Client: The target is the archaeal thiamine biosynthesis protein ThiS: MVLVRRIGSQESQKYELSEGARIIDLLEKTEFNTETVVVRQNGKIVPEEEQLEDGDELELIPVVSGG

The starting nanobody, numbered sequentially along its chain, is: QVQLQESGGGLVQPGGSLRLSCTASESLDLLILVGWYRQISGKERELVARIIVVYGRIDYSDSVKGRFTITRDNTKNTVYLQMNSLKRGDTAVYYCNALDLEDDEYDWIWGQGTQVTVSS

This is the structural model for those sequences.
Amino acid sequence: MVLVRRIGSQESQKYELSEGARIIDLLEKTEFNTETVVVRQNGKIVPEEEQLEDGDELELIPVVSGG
Amino acid sequence: QVQLQESGGGLVQPGGSLRLSCTASESLDLLILVGWYRQISGKERELVARIIVVYGRIDYSDSVKGRFTITRDNTKNTVYLQMNSLKRGDTAVYYCNALDLEDDEYDWIWGQGTQVTVSS
Repeated sequence: MVLVRRIGSQESQKYELSEGARIIDLLEKTEFNTETVVVRQNGKIVPEEEQLEDGDELELIPVVSGG
Repeated sequence: QVQLQESGGGLVQPGGSLRLSCTASESLDLLILVGWYRQISGKERELVARIIVVYGRIDYSDSVKGRFTITRDNTKNTVYLQMNSLKRGDTAVYYCNALDLEDDEYDWIWGQGTQVTVSS
């Protein structure tokens, strides 16, 4: 189970983990992807290949400028 | 807040080359990302190339892959866009942009733009 929050939002959402899940696998369950966000895992910015652990807190930083 | 200054735009013939520069007012290692967007007249701004500084990853739009190269020089706090094999469709205002790693609001930072014109 991980908590996911967009920067600027107070709302967090919970996601279930599959064994060996990585950040990129989690993003596939969201409306976001590696082109639209940078991920901060437990306060540290990490690449999308980073493995998730139970209890992780993720923050999504939008990196796409509006059109 | 970091400030960005572009230079290097101009007039060039099709098939020609230009190098754009974007100098930041602070170290590039303090940015989440830095890169280039362009605005073709009558269209919305579009991504050209960017460095995701925190990941060490470079992204290019499909329209410039193989022709444009983004690089950086940390000693000069400068990002370069080498534009080769220029086409008339590359005519646009090119903007440097960035996100500051230490900005709690993560507001986009834009340069003022530099015109690139590809014409014979």

Consultant: All structures and binding effects here are computed predictions that only experiments could confirm.

Client: The first variant changes binder Tyr55 to Ala and Leu99 to Tyr. Tyr55 rests on target Val38, Val46 and Pro47 and hydrogen-bonds to Val46's backbone; Leu99 grazes target Pro62 and Val63. What happens?

Consultant: Predicted affinity decreases, and no reliable binding arrangement emerges. Losing the ring may empty part of the interface, though extra bulk at 99 could also matter. The starting nanobody remains the working design.

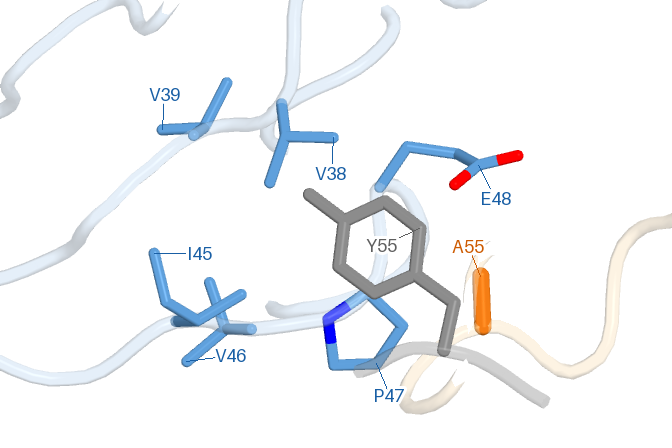
Tyr55 to Ala near target Val38, Val46 and Pro47, with the old side chain gray, the new orange and target residues blue. Only one of the repeated predictions is pictured each time, with dashes for its possible hydrogen bonds; the discussion ignores those that don't recur across predictions.

Client: What about Arg50 to His with Arg57 to Leu? Both arginines hydrogen-bond to the target backbone, Arg50 at Glu35 and Val63, Arg57 at Thr34.

Consultant: The pair lowers predicted affinity and leaves the binder's placement uncertain. Histidine has less reach, and leucine's side chain cannot hydrogen-bond, so either could remove an anchor.

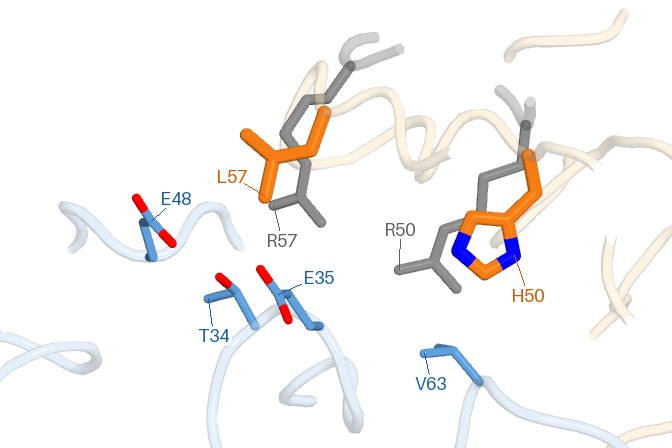
Arg50 to His and Arg57 to Leu near target Thr34, Glu35 and Val63.

Client: And Arg50 to Gly with Ile52 to Met? Arg50 holds the target backbone, while Ile52 brushes target Val38.

Consultant: Predicted affinity falls, with no dependable model of the complex. Glycine has no side chain to replace those bonds, a plausible cause, but methionine's part is unresolved.

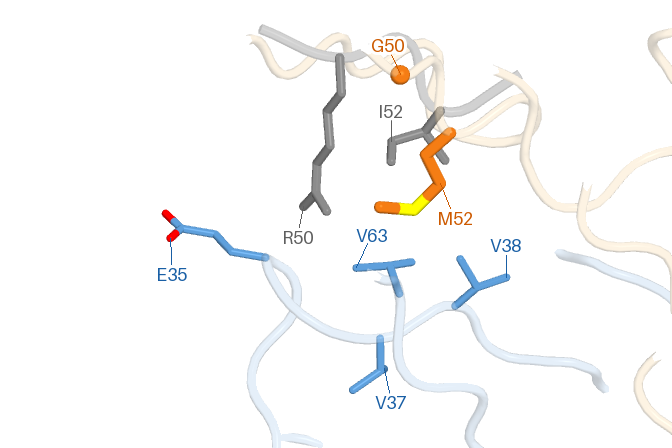
Ile52 to Met and Arg50 to Gly near target Glu35, Val38 and Val63.

Client: Next is Tyr55 to Phe, on target Val38, Val46 and Pro47, with Leu99 to Ser, beside target Pro62 and Val63.

Consultant: There is a decrease in predicted affinity. The variant sheds both tyrosine's hydroxyl and leucine's nonpolar bulk, but its position is too uncertain for contacts to explain the result.

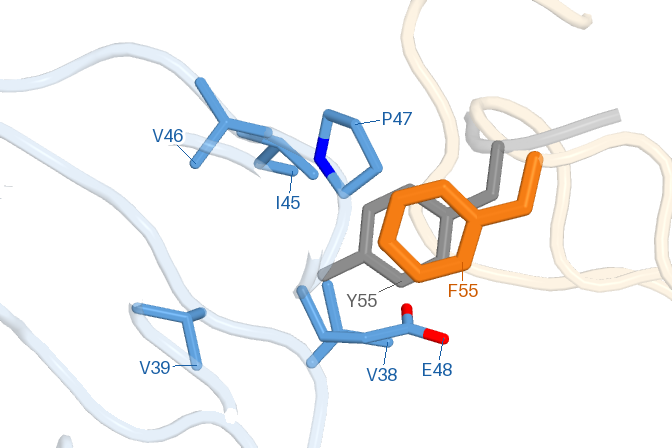
Tyr55 to Phe near target Val38, Val46 and Pro47.

Client: How about Leu99 to Pro with Tyr106 to Phe? Leu99 only skims the target, while Tyr106 lies against target Ile7 and Ile61.

Consultant: Predicted affinity is about level, so neither change is kept. Pro99 makes no lasting contact; Phe106 retains both partners and adds target Pro62, suggesting the ring suffices here. Binder Tyr55 loses its Val38 contact and hydrogen bond.

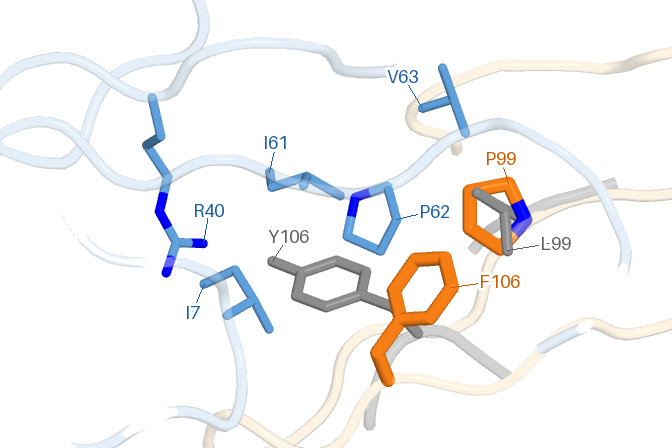
Tyr106 to Phe and Leu99 to Pro near target Ile7, Ile61 and Pro62.

Client: Consider Ile52 to Phe with Trp108 to Phe. Ile52 just reaches target Val38, and Trp108 covers target Val63, Val64 and Ser65.

Consultant: Predicted affinity hardly moves, and the working design stays. Phe52 settles onto Val38, while Phe108 covers the same stretch as before. Any gain may be offset as binder Tyr37 leaves target Ser65 and binder Tyr55 loses its Val38 contact and hydrogen bond.

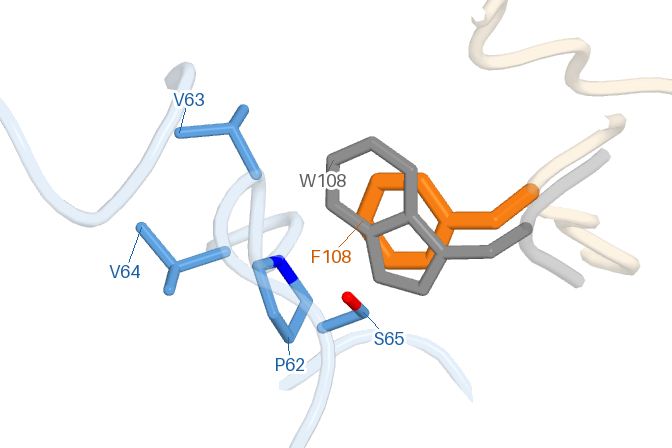
Trp108 to Phe near target Val63, Val64 and Ser65.

Client: What of Tyr55 to Val with Arg57 to Leu? These residues hold the target's patch around Val46 and its Thr34 backbone, respectively.

Consultant: Predicted affinity drops, without a trustworthy bound structure. Valine may be too short for the patch, and leucine cannot supply arginine's hydrogen bond.

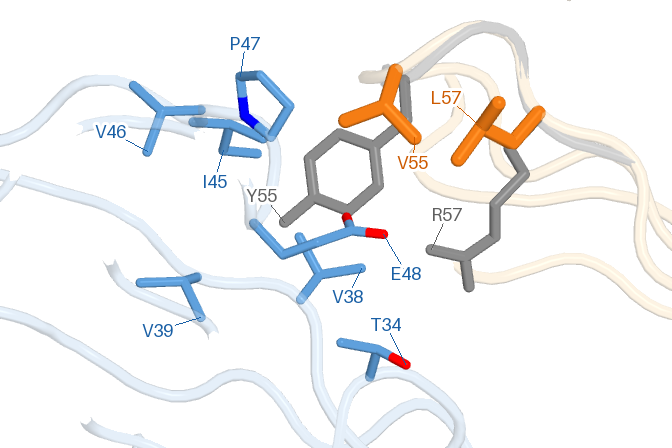
Tyr55 to Val and Arg57 to Leu, overlaid on the earlier design's pose, near target Thr34, Val46 and Pro47.

Client: And Tyr55 to Val, on that same patch, with Trp108 to Tyr, along target Val63 through Ser65?

Consultant: This also decreases predicted affinity and leaves the complex unresolved. Position 108 stays aromatic, so the lost ring at 55 is the likelier cause, though it is not isolated.

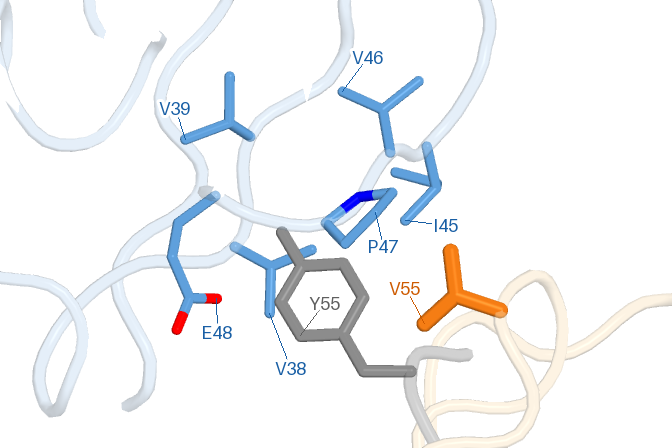
Tyr55 to Val near target Val38, Val46 and Pro47.

Client: Take Ile52 to Phe with Leu101 to Val. The old residues lightly touch target Val38 and Ile45, respectively.

Consultant: Predicted affinity increases, making this the working design. Phe52 presses on Val38, and Val101 meets target Ile61. Better nonpolar fit may outweigh the losses: binder Ile32 leaves Ile61, and binder Tyr55 gives up Val38 and its hydrogen bond.

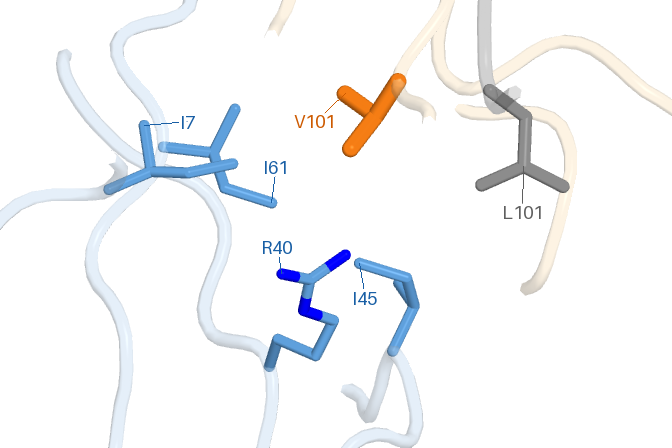
Leu101 to Val near target Ile45 and Ile61.

Client: Now Tyr55 to Phe with Trp108 to Gln? Tyr55 currently sits on target Val46 and Pro47, and Trp108 on target Val63 through Ser65.

Consultant: Predicted affinity rises, and both changes carry forward. Phe55 adds target Ile45; with the hydrogen bond already gone, the hydroxyl is probably dispensable. Gln108 bonds to the backbone of target Pro62 and touches Val64. Binder Tyr37 and Leu47 gain hydrogen bonds to the target backbone at Val64 and Gly66, while binder Arg50 loses its bond to Val63. The slimmer, polar glutamine may let the target's tail settle against the framework.

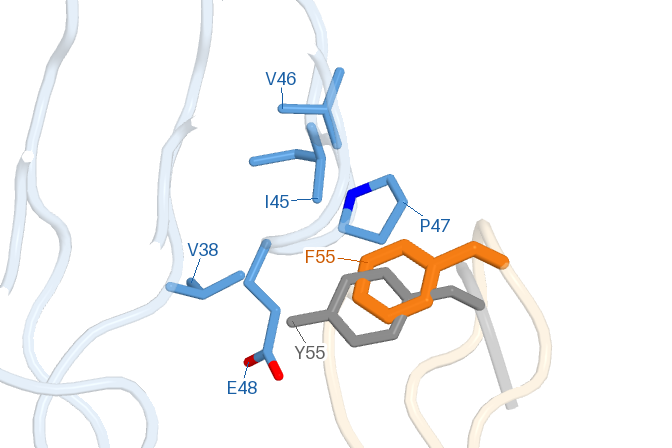
Tyr55 to Phe near target Ile45, Val46 and Pro47.

Client: What follows from Phe52 to Asp with Asp103 to Glu? Phe52 covers target Val38, and Asp103 has a backbone hydrogen bond with target Arg40.

Consultant: Predicted affinity decreases sharply. Glu103 keeps that bond, but Asp52 finds no stable partner, and binder Asp104 loses its salt bridge to Arg40. A charge probably suits nonpolar Val38 poorly, even though binder Arg57 gains a salt bridge to target Glu49.

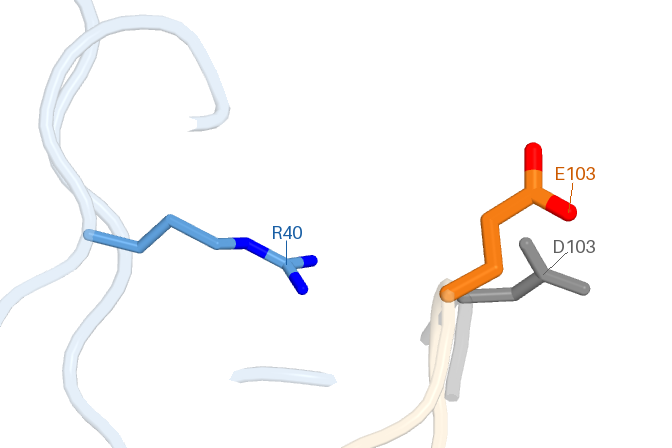
Asp103 to Glu near target Arg40.

Client: And Arg50 to Tyr with Phe55 to Asp? Arg50 now bonds to target Val64's backbone, while Phe55 spans target Ile45, Val46 and Pro47.

Consultant: The loss in predicted affinity is large, and no convincing complex forms in the model. Aspartate would bring charge to a nonpolar patch, and tyrosine may not reproduce arginine's bond.

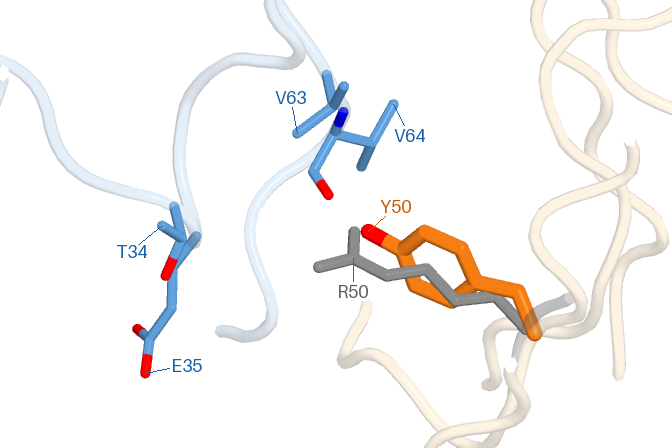
Arg50 to Tyr, overlaid on the earlier design's pose, near target Glu35, Val63 and Val64.

Client: How does Arg50 to Ser fare with Asp103 to Glu? The old residues hydrogen-bond with target Val64 and Arg40, respectively.

Consultant: Predicted affinity falls steeply, leaving the new contacts uncertain. Serine is probably too short to reach the target's tail, although the changes are not separated.

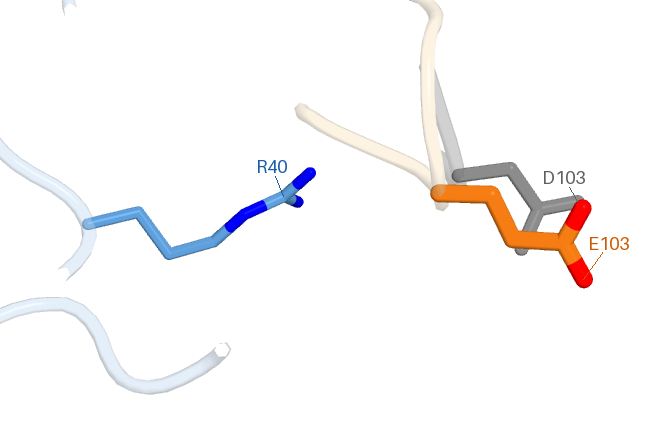
Asp103 to Glu near target Arg40.

Client: Next, Phe55 to Ile with Glu105 to Ser. Phe55 covers target Ile45 through Pro47; Glu105 grazes target Ile7.

Consultant: Predicted affinity is much lower. Ile55 keeps Val46 and Pro47 but misses Ile45, and Ser105 has no persistent contact. Binder Leu99 and Val101 also leave target Ile61, and binder Asp103 loses its bond. A branched chain may seat the binder less well than a flat ring.

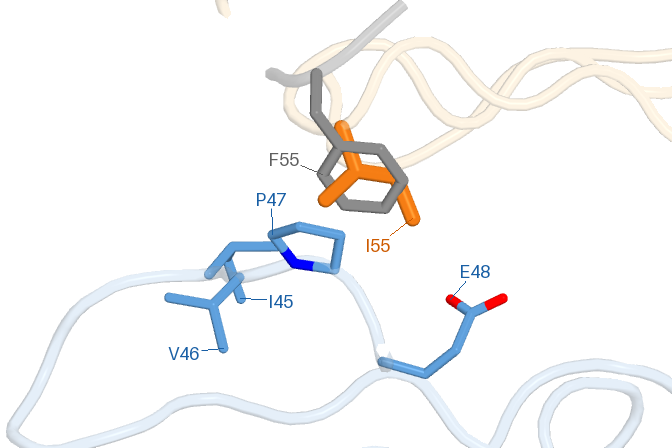
Phe55 to Ile near target Ile45, Val46 and Pro47.

Client: What about Phe55 to Tyr, on that patch, with Asp104 to Val? Asp104 forms salt bridges with target Arg5 and Arg40, close to the like-charged target Glu59.

Consultant: A large decrease in predicted affinity results. Tyr55 misses target Ile45, Val104 holds nothing steadily, and binder Leu33, Leu47 and Phe52 lose contacts. The added hydroxyl, the lost charge pairing or both could be responsible.

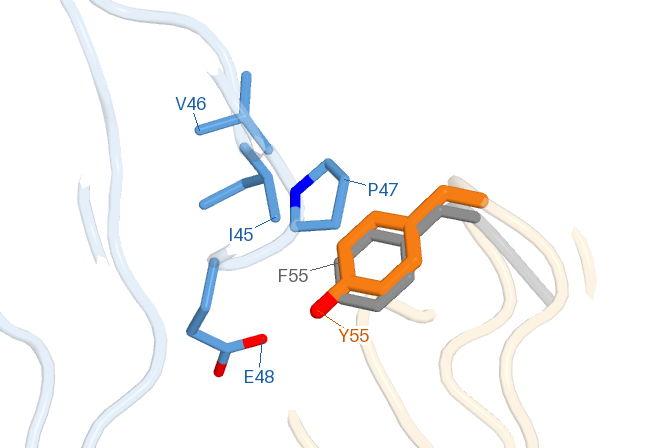
Phe55 to Tyr near target Ile45, Val46 and Pro47.

Client: And Leu33 to Pro with Asp103 to Asn? Leu33 leans on target Val63, and Asp103 has its backbone bond with target Arg40.

Consultant: Predicted affinity drops heavily, and the binder cannot be placed reliably. Proline may distort the first binding loop, while asparagine removes a negative charge near Arg40.

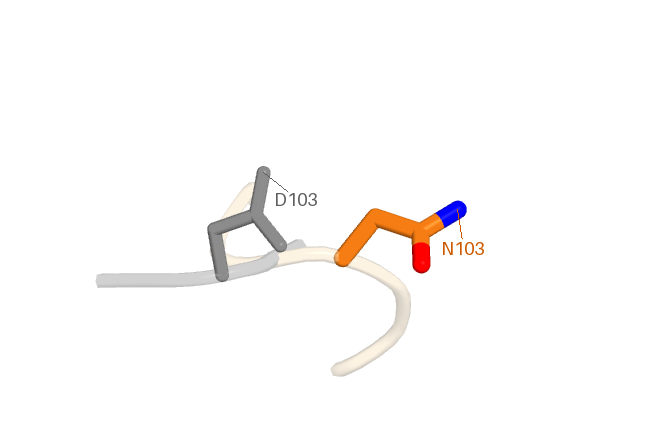
Asp103 to Asn, with no target residue close enough to draw.

Client: Consider Ile32 to Val with Val54 to Pro. Both old residues touch target Ile45.

Consultant: Predicted affinity increases, and both changes join the working design. Val32 and Pro54 still touch Ile45, so the contacts do not explain the gain. Proline might stiffen its loop in a useful shape.

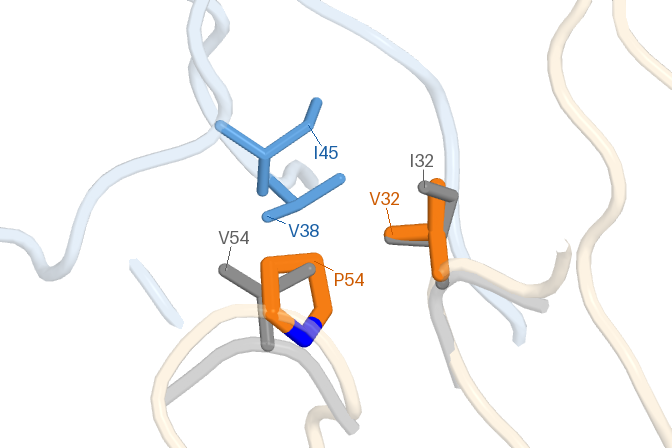
Ile32 to Val and Val54 to Pro near target Val38 and Ile45.

Client: How about Glu105 to Ser with Tyr106 to Phe? Glu105 brushes target Ile7, while Tyr106 rests on target Ile7, Ile61 and Pro62.

Consultant: This greatly decreases predicted affinity. Ser105 has no stable contact, and Phe106 trades Pro62 for target Arg40. Binder Phe55 leaves target Ile45, and binder Leu47 and Asp103 lose their hydrogen bonds. Since an earlier variant tolerates Phe106, the cost probably depends on the surrounding sequence.

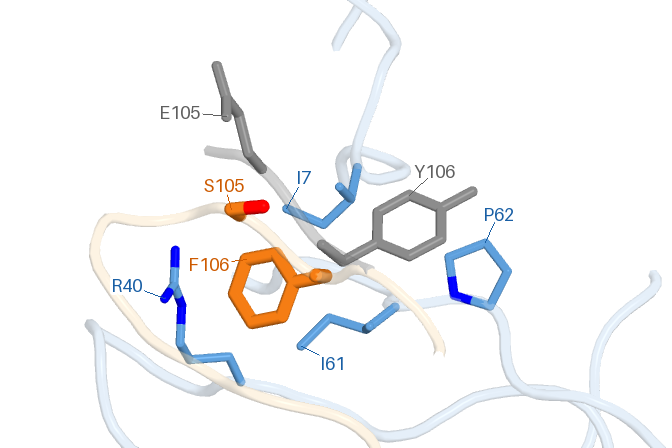
Tyr106 to Phe and Glu105 to Ser near target Ile7, Arg40, Ile61 and Pro62.

Client: And Asp103 to Glu with Glu105 to Ser? Asp103 bonds with target Arg40, and Glu105 skims target Ile7.

Consultant: Predicted affinity is essentially unchanged, so the working design stands. Both contacts persist. Binder Asp104 loses its contact with target Gly8 and its Arg40 salt bridge, perhaps offset by binder Glu102's new backbone bond with Arg40. This tolerance suggests that earlier losses involving Glu103 or Ser105 owe more to their accompanying changes.

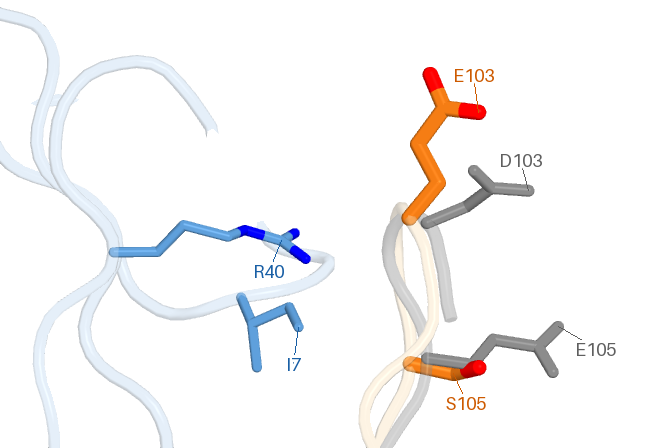
Asp103 to Glu and Glu105 to Ser near target Ile7 and Arg40.

Client: Which design is best overall?

Consultant: The working design, carrying Ile32 to Val, Ile52 to Phe, Val54 to Pro, Tyr55 to Phe, Leu101 to Val and Trp108 to Gln. Its predicted affinity is far above the start's, and its interface is confidently modelled.

Its sequence is: QVQLQESGGGLVQPGGSLRLSCTASESLDLLVLVGWYRQISGKERELVARIFVPFGRIDYSDSVKGRFTITRDNTKNTVYLQMNSLKRGDTAVYYCNALDVEDDEYDQIWGQGTQVTVSS

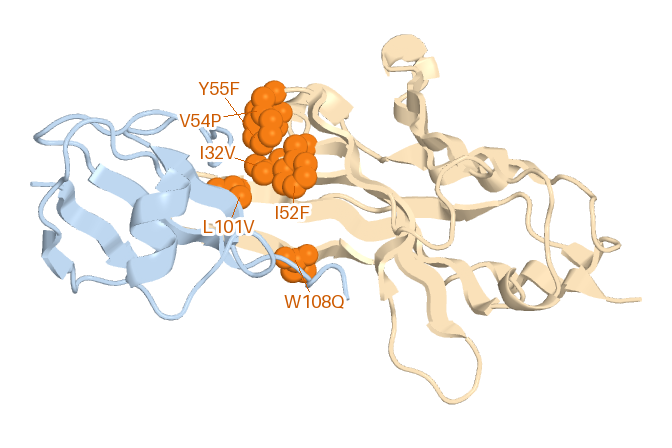
The final complex, with the target pale blue, the binder pale orange and side chains differing from the start as orange spheres.

Client: What does this target want from a binder?

Consultant: The predictions favor nonpolar cover for two target patches. Binder Val32, Phe52, Pro54 and Phe55 cover target Val38 and Ile45 through Pro47, while binder Leu99, Val101 and Tyr106 gather around target Ile61.

They also favor hydrogen bonds to the backbone of the target's tail, Pro62 through Gly66. These come from binder Tyr37, Arg50, Gln108 and the Leu47 backbone, with binder Leu33 and Trp110 packed alongside. Binder Asp104 and Arg57 supply opposite charges for target Arg40 and Glu48, though the Arg40 salt bridge appears replaceable.

Predicted affinity suffers in variants that replace Arg50, remove the ring at 55, or introduce Asp52, Pro33 or Val104. Choosing between tyrosine and phenylalanine depends on context, with the later designs favoring Phe55 and Tyr106. Because every variant pairs two changes, each single-position preference remains an inference.